A tyrosine sits near the end of a strand on our target, a bacterial protein with an N-acetyltransferase domain. That strand and a neighboring helix form the site we are looking at with a nanobody. No affinity has been measured here, so every structure and outcome you will see is a prediction.

Here is the target: MSPKTREAAEKGLPNALFTVTLYDKDRLIGMGRVIGDGGTVFQIVDIAVLKSYQGQGYGSLIMEHIMQYIKGVAVESTYVSLIADYPADKLYTKFGFIPTEPDSGGMYIKY

And here is the starting nanobody: QVQLQESGGGLVQAGGSLRLSCAASGNIRSINSIGWYRQAPGKEREFVAAISKSGIMAYADSVKGRFTISRDNAKNTVYLQMNSLKPEDTAVYYCASALGKYWGQGTQVTVSS

Backbone model:
């Protein structure tokens, strides 16, 4: 997970459209978030599973909850995107996500 | 071929507690996760919590810390313990399998102020 300052987290986290967290007993082992305007554009962010729990299907479990949320709110022309860090792109392909290359690419600025 | 039956709903004052049960029966071997969704009047159905056979729990942020999901695999029953109830928790609560293939008929929870 990319580090975030406390200030950015305080501004941003209350505005997520959907957040799911996974627990093994009291241990937080994974999460995922959806941000966006609720209709035209959604972005999936902060998909993370603790290293010791990876490879056991928990990334897929998080995505199943996210996609069930999106399915319940998406309408015609809704666009859902994410930035896939390799090799996690294989997880997202299973849910129908398609690379934008070669027609377009991702671009970023970090402050 | 899978039936999910909720029970435990009712009327409770704000700050109170309720425990919902979801009994699964039928051809249940293919079902890993069982969970809860809720729908208030005029609102979309929203995820509440789910638990897998191995005990991995998923929670929506709105209920984390107040609701606890648990599972008794011997009885094929999943429980939702709801504490510190608020009027905003008023909804029909549905038990559902993973991916939403099987749904119960729902149980009404009403939290009065």
């Amino acid at each position: 997970m990319s580090p975030k300052t406390r200030e950015a987290a305080e501004k941003g986290l209350p505005n997520a459209l959907f957040t799911v967290t996974l627990y093994d007993k009291d241990r937080l082992i994974g999460m995922g978030r959806v941000i966006g305007d609720g209709g035209t554009v959604f972005q999936i962010v902060d998909i993370a599973v603790l290293k010791s729990y990876q490879g056991q299907g928990y990334g897929s479990l998080i995505m199943e909850h996210i996609m069930q949320y999106i399915k319940g709110v998406a309408v015609e022309s809704t666009y859902v995107s994410l930035i896939a860090d390799y090799p996690a792109d294989k997880l997202y392909t299973k849910f129908g996500f398609i690379p934008t290359e070669p027609d377009s690419g991702g671009m970023y600025i970090k402050y | 071929q899978v039936q999910l039956q909720e029970s435990g709903g009712g009327l409770v004052q704000a700050g109170g507690s309720l425990r919902l049960s979801c009994a699964a029966s039928g051809n249940i071997r293919s079902i890993n996760s069982i969970g809860w969704y809720r729908q208030a009047p005029g609102k979309e159905r929203e995820f509440v919590a789910a638990i897998s056979k191995s005990g991995i729990m998923a929670y929506a942020d709105s209920v984390k810390g107040r609701f606890t999901i648990s599972r008794d695999n011997a009885k094929n029953t999943v429980y939702l313990q709801m504490n510190s109830l608020k009027p905003e928790d008023t909804a029909v609560y549905y038990c559902a399998s993973a991916l939403g293939k099987y749904w119960g008929q729902g149980t009404q929870v009403t939290v009065s102020s």

We number each chain sequentially. The binder's CDR2 pairs with the strand through backbone hydrogen bonds, Met57 to our target tyrosine, Tyr23, and Tyr59 to target Thr21. On the helix, framework residues Tyr37 and Phe47 meet target Gln68 and His65. Each mutant is compared with the best design so far, the parent sequence.

We begin in CDR3 with Leu99→Val and Gly100→Ser. The leucine rests on target Glu64, while the glycine has no steady partner. The pair is predicted to be harmful. Valine still reaches Glu64, serine finds nothing, and binder Glu44 picks up target Val73. These contacts leave the setback unexplained.

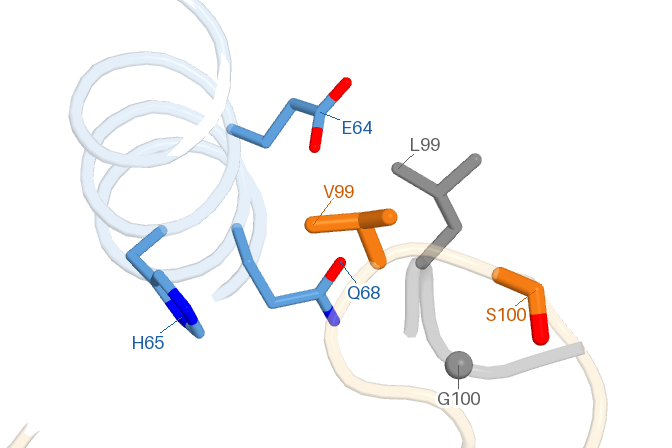
Leu99→Val and Gly100→Ser near target Glu64, His65 and Gln68, with old side chains gray, new ones orange and target residues blue. Here and below, any dashes link polar atoms that lie close in one sampled model; only those that persist from model to model count as bonds in the text.

Next comes Ile56→Tyr in CDR2, where isoleucine nestles against target Asp24, Ile29 and Tyr58. This is predicted to destabilize the complex severely. The mutant cannot be placed reliably, perhaps because the ring overfills the space.

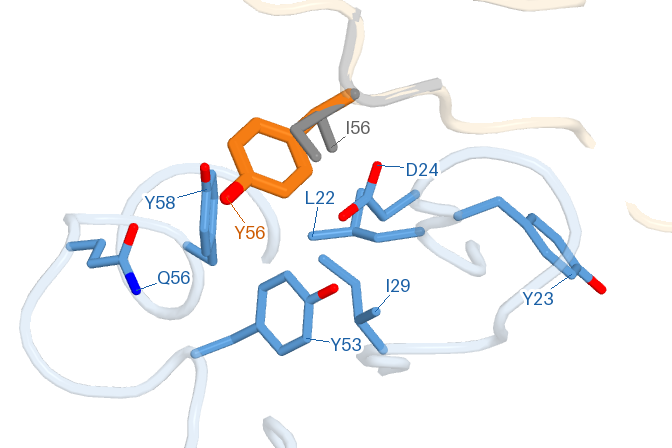
Ile56→Tyr, overlaid on the parent pose, near target Asp24, Ile29 and Tyr58.

Ala58→Ser changes a CDR2 residue that grazes target Val20, Thr21, Leu22 and His65. The prediction is that it is damaging, and the binding pose becomes uncertain. A hydroxyl may be costly to bury in this partly nonpolar spot.

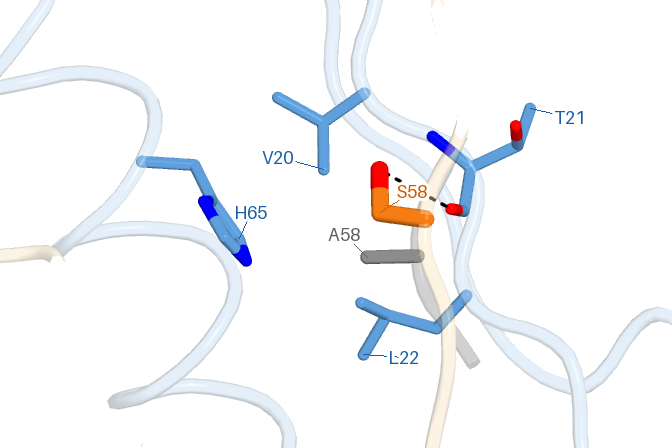
Ala58→Ser beside target Val20, Thr21, Leu22 and His65.

Now we combine Ala58→Lys with Ser54→Asn, whose serine just brushes target Tyr58. Together they are predicted to be very harmful. No dependable pose emerges. A long, charged lysine plausibly has no room between strand and helix, though this mutant cannot separate the two mutations.

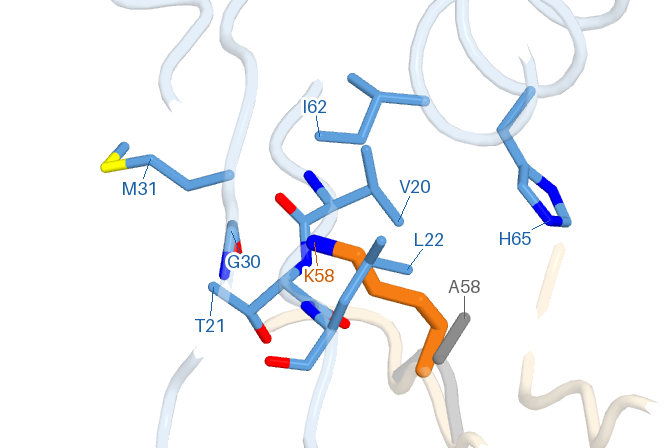
Ala58→Lys, overlaid on the parent pose, among target Val20, Leu22, Ile62 and His65.

Take Asn32→Arg in CDR1 with Leu99→Phe. The asparagine has no lasting contact, and the leucine lies on target Glu64. This mutant is predicted to be advantageous and becomes the parent sequence. Arg32 forms a salt bridge with Glu64, while Phe99 spreads across target Leu61, Glu64 and His65. Charge pairing and broader coverage of the helix could both contribute.

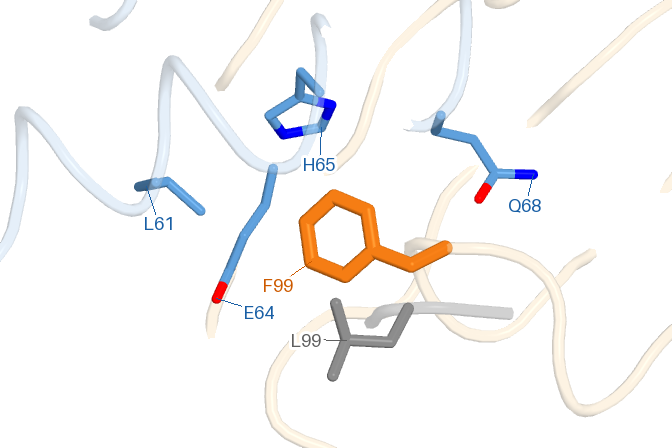
Leu99→Phe against target Leu61, Glu64, His65 and Gln68.

Then we have Ala50→Thr, Ile56→Arg and Tyr59→Leu, all in CDR2. The alanine skims target His65, the isoleucine sits by Ile29, and the tyrosine bonds to Thr21 and leans on Tyr23. The trio is predicted to destabilize the complex greatly. With no trustworthy pose, we can only suspect the loss of well-fitted packing along the strand.

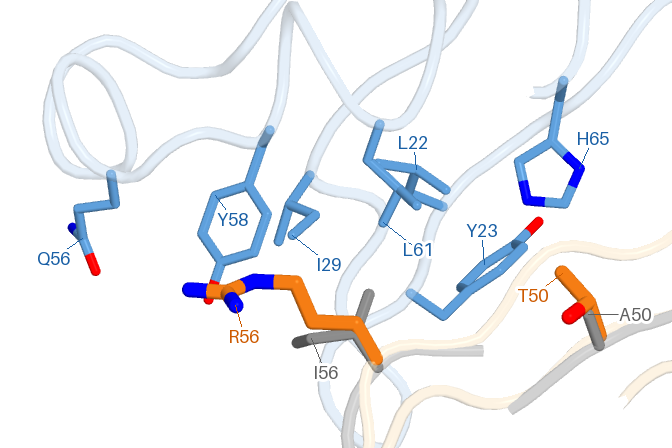
Ile56→Arg and Ala50→Thr, overlaid on the parent pose, near target Ile29, Tyr58 and His65.

Ser52→Thr adds a methyl group at a CDR2 position with no steady target contact. It is predicted to be helpful, so we carry it forward. Threonine lightly touches target Leu61, suggesting a little extra nonpolar contact, although it may also steady the loop.

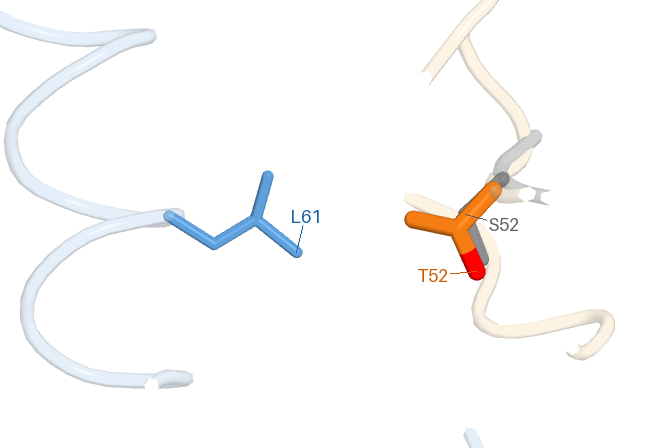
Ser52→Thr beside target Leu61.

Ser54→Asn returns, now alone, replacing a serine that has no consistent partner in this parent. The mutation is predicted to be harmless but offers no gain, so serine stays. Asparagine merely grazes target Tyr58. That points to Lys58 as the likelier problem in the earlier pair.

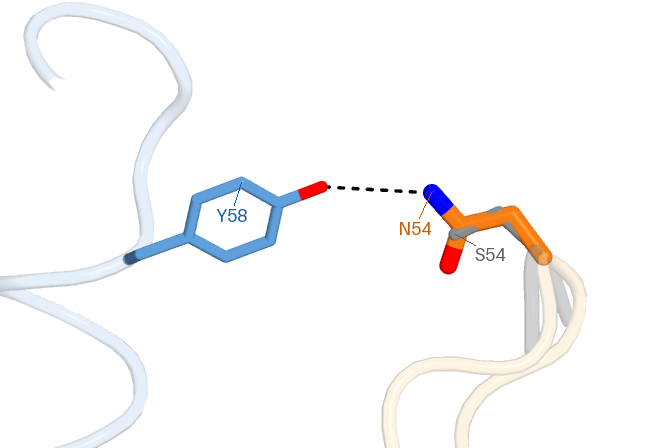
Ser54→Asn beside target Tyr58.

Our next mutant has Ser33→Ile in CDR1, with Ala98→Asn and Lys101→Glu in CDR3. None of the old residues holds onto the target. The set is predicted to stabilize the complex, and all three enter the parent sequence. Ile33 brushes target Leu61 and His65; the other two stay out of contact. Elsewhere in the binder, Tyr37 gains a hydrogen bond to target Gln68, Thr52 settles on Leu61 and Lys64 meets Thr21, while Ala58 eases off His65. The interface may be reseating, but no single mutation can take the credit.

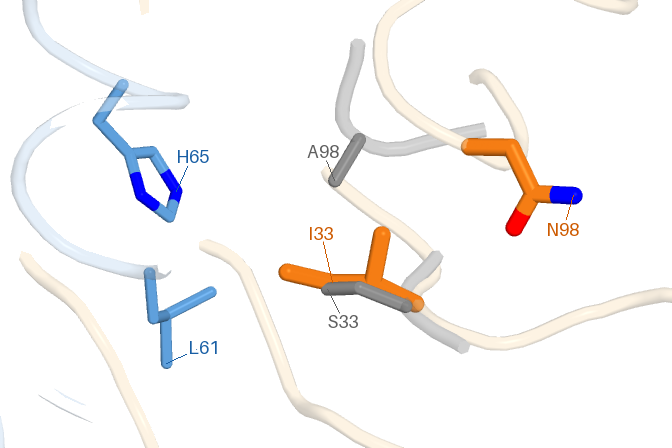
Ser33→Ile and Ala98→Asn, with target Leu61 and His65.

Consider Phe99→Met. The ring now covers target Glu64, His65 and Gln68, and its backbone hydrogen-bonds to Gln68. Methionine is predicted to be tolerated, with no real change, and we keep phenylalanine. Those contacts all survive, although binder Thr52 slips off target Leu61. An aromatic ring seems optional here.

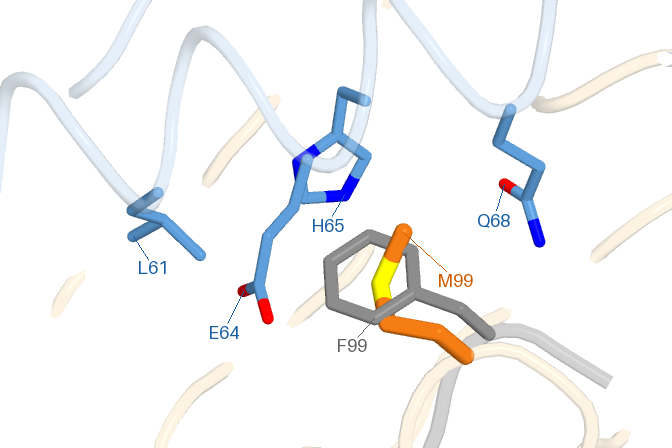
Phe99→Met against target Leu61, Glu64, His65 and Gln68.

Ile33→Tyr with Phe99→Trp enlarges both the residue skimming target Leu61 and His65 and the ring on the helix. The combination is predicted to be highly damaging. Tyr33 packs on both those target residues and hydrogen-bonds to Glu64, but Trp99 gives up His65 and the backbone bond to Gln68. Binder Thr52 and Lys64 also lose packing. The two large rings may crowd each other.

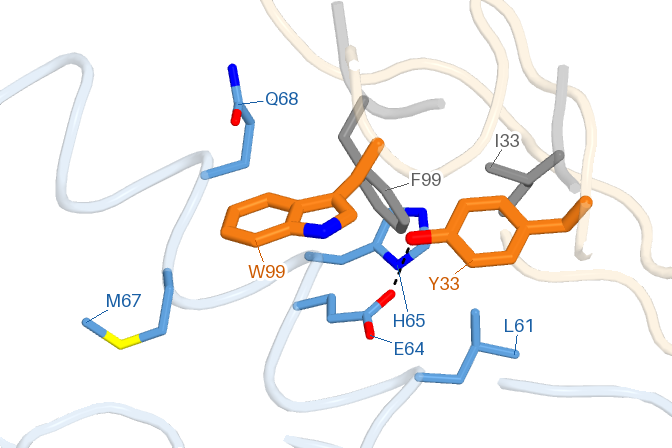
Phe99→Trp and Ile33→Tyr near target Leu61, Glu64, His65 and Gln68.

With Ile56→Met, we revisit the contact with target Asp24, Ile29 and Tyr58. The swap is predicted to be very harmful, leaving no convincing pose. Since methionine is also hydrophobic, isoleucine's compact, branched shape probably matters.

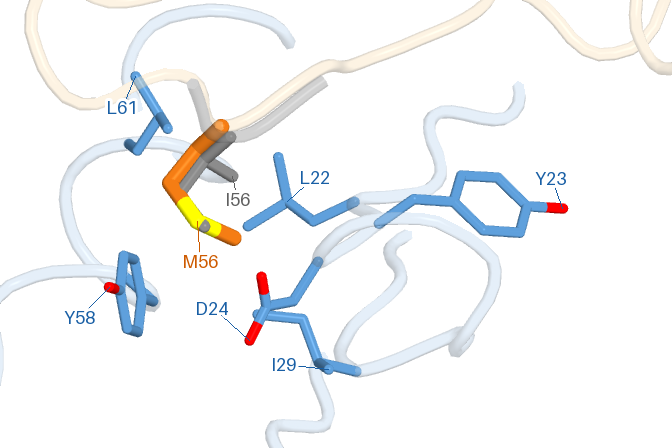
Ile56→Met among target Asp24, Ile29 and Tyr58.

Now take Met57→Trp with Phe99→Tyr. The methionine lies on target Tyr23 and Lys25, and the phenylalanine on Glu64, His65 and Gln68. This pair is predicted to destabilize the complex sharply. Trp57 and Tyr99 gain hydrogen bonds to the target backbone at Lys25 and Leu61, respectively, and binder Lys64 gains one to Tyr23. However, binder Tyr59 loses its backbone pairing with Thr21, and Phe47 and Thr52 lose packing. The new bonds apparently cannot make up for a disturbed fit.

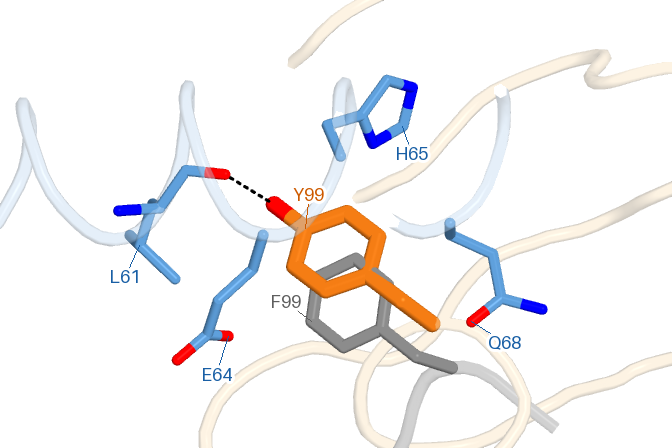
Phe99→Tyr against target Leu61, Glu64, His65 and Gln68.

Arg32→Tyr, Ile56→Arg and Tyr59→Arg replace the binder's partners for target Glu64, Ile29 and Tyr23, respectively. They are predicted to be severely damaging, and the pose is unresolved. Removing a salt bridge while putting charges at two packing positions offers several possible causes.

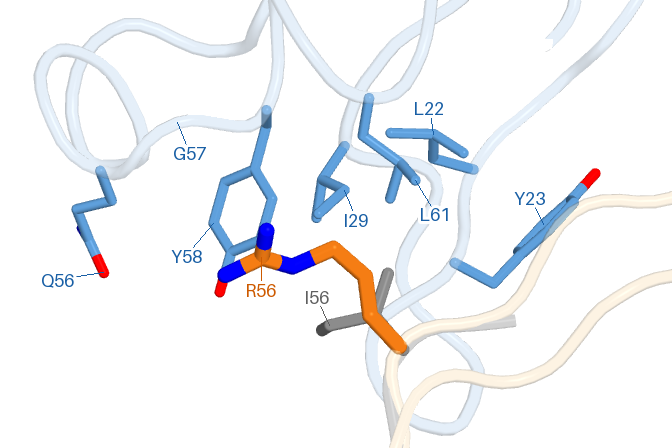
Ile56→Arg, overlaid on the parent pose, near target Leu22, Ile29 and Tyr58.

Arg32→Val with Tyr59→Asp again changes the residues facing target Glu64 and Tyr23. Here the prediction is strongly harmful, with no reliable placement. Valine cannot form the salt bridge, and aspartate is presumably a poor substitute for a ring against Tyr23.

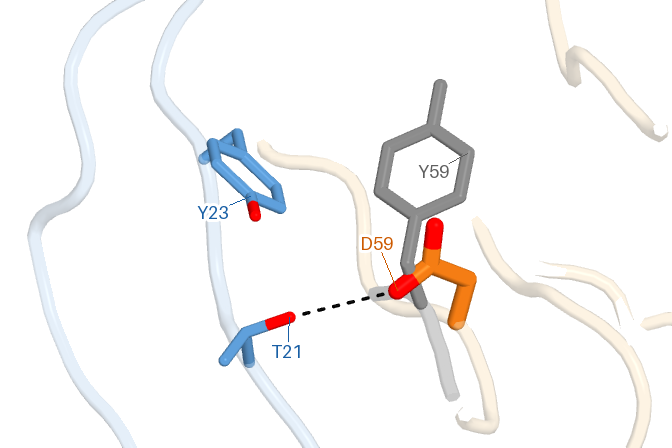
Tyr59→Asp beside target Thr21 and Tyr23.

Tyr59→Ala with Phe99→Pro alters the rings on target Tyr23 and on the helix. This mutant is predicted to be damaging. Ala59 keeps the backbone pairing with Thr21 but loses Tyr23, and Pro99 keeps its packing but loses the bond to Gln68. Although binder Ile33 settles onto target Leu61, Thr52 leaves it, and binder Tyr37 and Asp61 lose hydrogen bonds. Both sides of the interface seem to loosen.

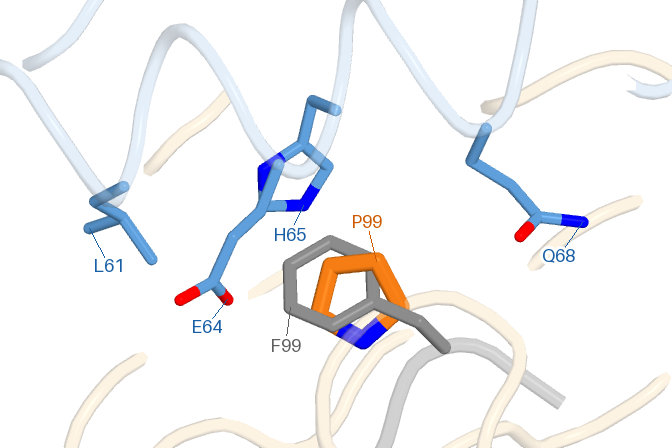
Phe99→Pro against target Leu61, Glu64, His65 and Gln68.

We turn to Arg32→Tyr, Ile33→Leu and Ala58→Gly. The arginine pairs with target Glu64, the isoleucine grazes the helix, and the alanine skims strand and helix. The complex is predicted to be greatly destabilized, and its geometry is uncertain. The missing salt bridge or a more flexible CDR2 could be responsible.

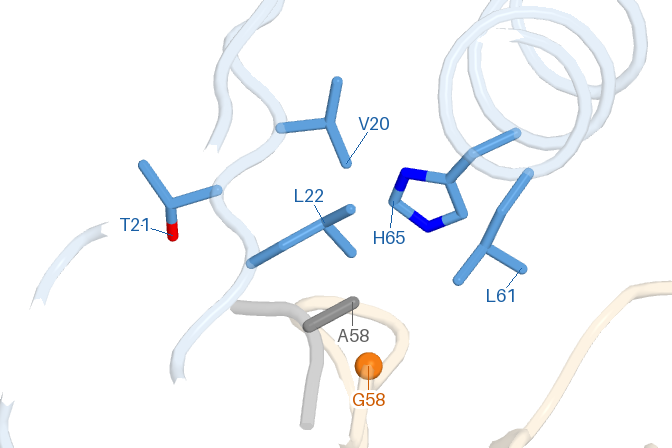
Ala58→Gly near target Val20, Thr21, Leu22 and His65.

Arg32→Tyr also appears with Gly55→Ser and Ile56→Thr. Besides the partner of target Glu64, these replace a glycine brushing Tyr23 and the isoleucine against Ile29. The three are predicted to be very damaging. No credible pose results. Threonine is branched like isoleucine but smaller and polar, so it may fill the space poorly, though either companion could be at fault.

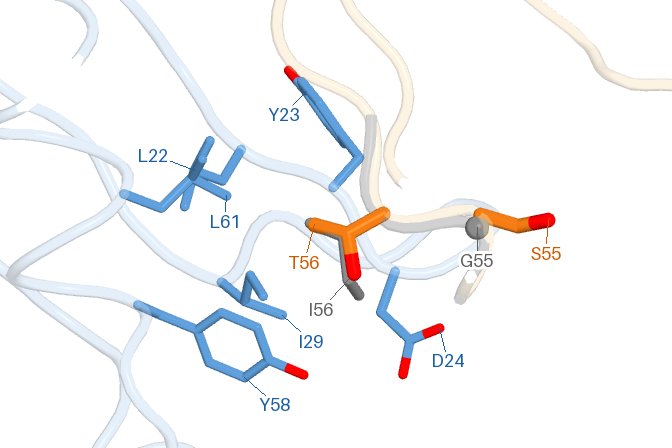
Ile56→Thr and Gly55→Ser, overlaid on the parent pose, near target Tyr23, Asp24, Ile29 and Tyr58.

Our best design therefore carries Asn32→Arg, Ser33→Ile, Ser52→Thr, Ala98→Asn, Leu99→Phe and Lys101→Glu. It is predicted to be far better than the start, with a confidently modelled interface.

Its sequence is: QVQLQESGGGLVQAGGSLRLSCAASGNIRSIRIIGWYRQAPGKEREFVAAITKSGIMAYADSVKGRFTISRDNAKNTVYLQMNSLKPEDTAVYYCASNFGEYWGQGTQVTVSS

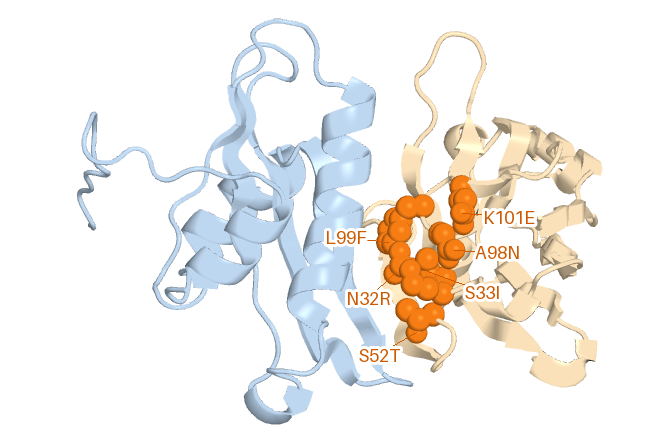
The final complex, with the target pale blue, the binder pale orange and the mutated side chains as orange spheres.

So what does this target want? Along the strand, the predictions favor backbone pairing from binder Met57, Tyr59 and Asp61 to target Tyr23, Thr21 and Thr19, with Met57, Tyr59 and Lys64 packed around Tyr23. They favor isoleucine at binder position 56 and a small, nonpolar alanine at 58.

Along the helix, they favor binder Arg32 opposite target Glu64, Thr52 against Leu61, and phenylalanine or methionine at binder position 99, supported by framework Tyr37 on Gln68 and Phe47 on His65 and the strand's Phe18. The case for Arg32 and Tyr59 is less direct, since neither is ever changed alone.

The predictions argue against reshaping binder position 56, putting polarity or charge at 58, and combining bulkier rings at 99 and at 33 or 57, even when those rings bring new hydrogen bonds.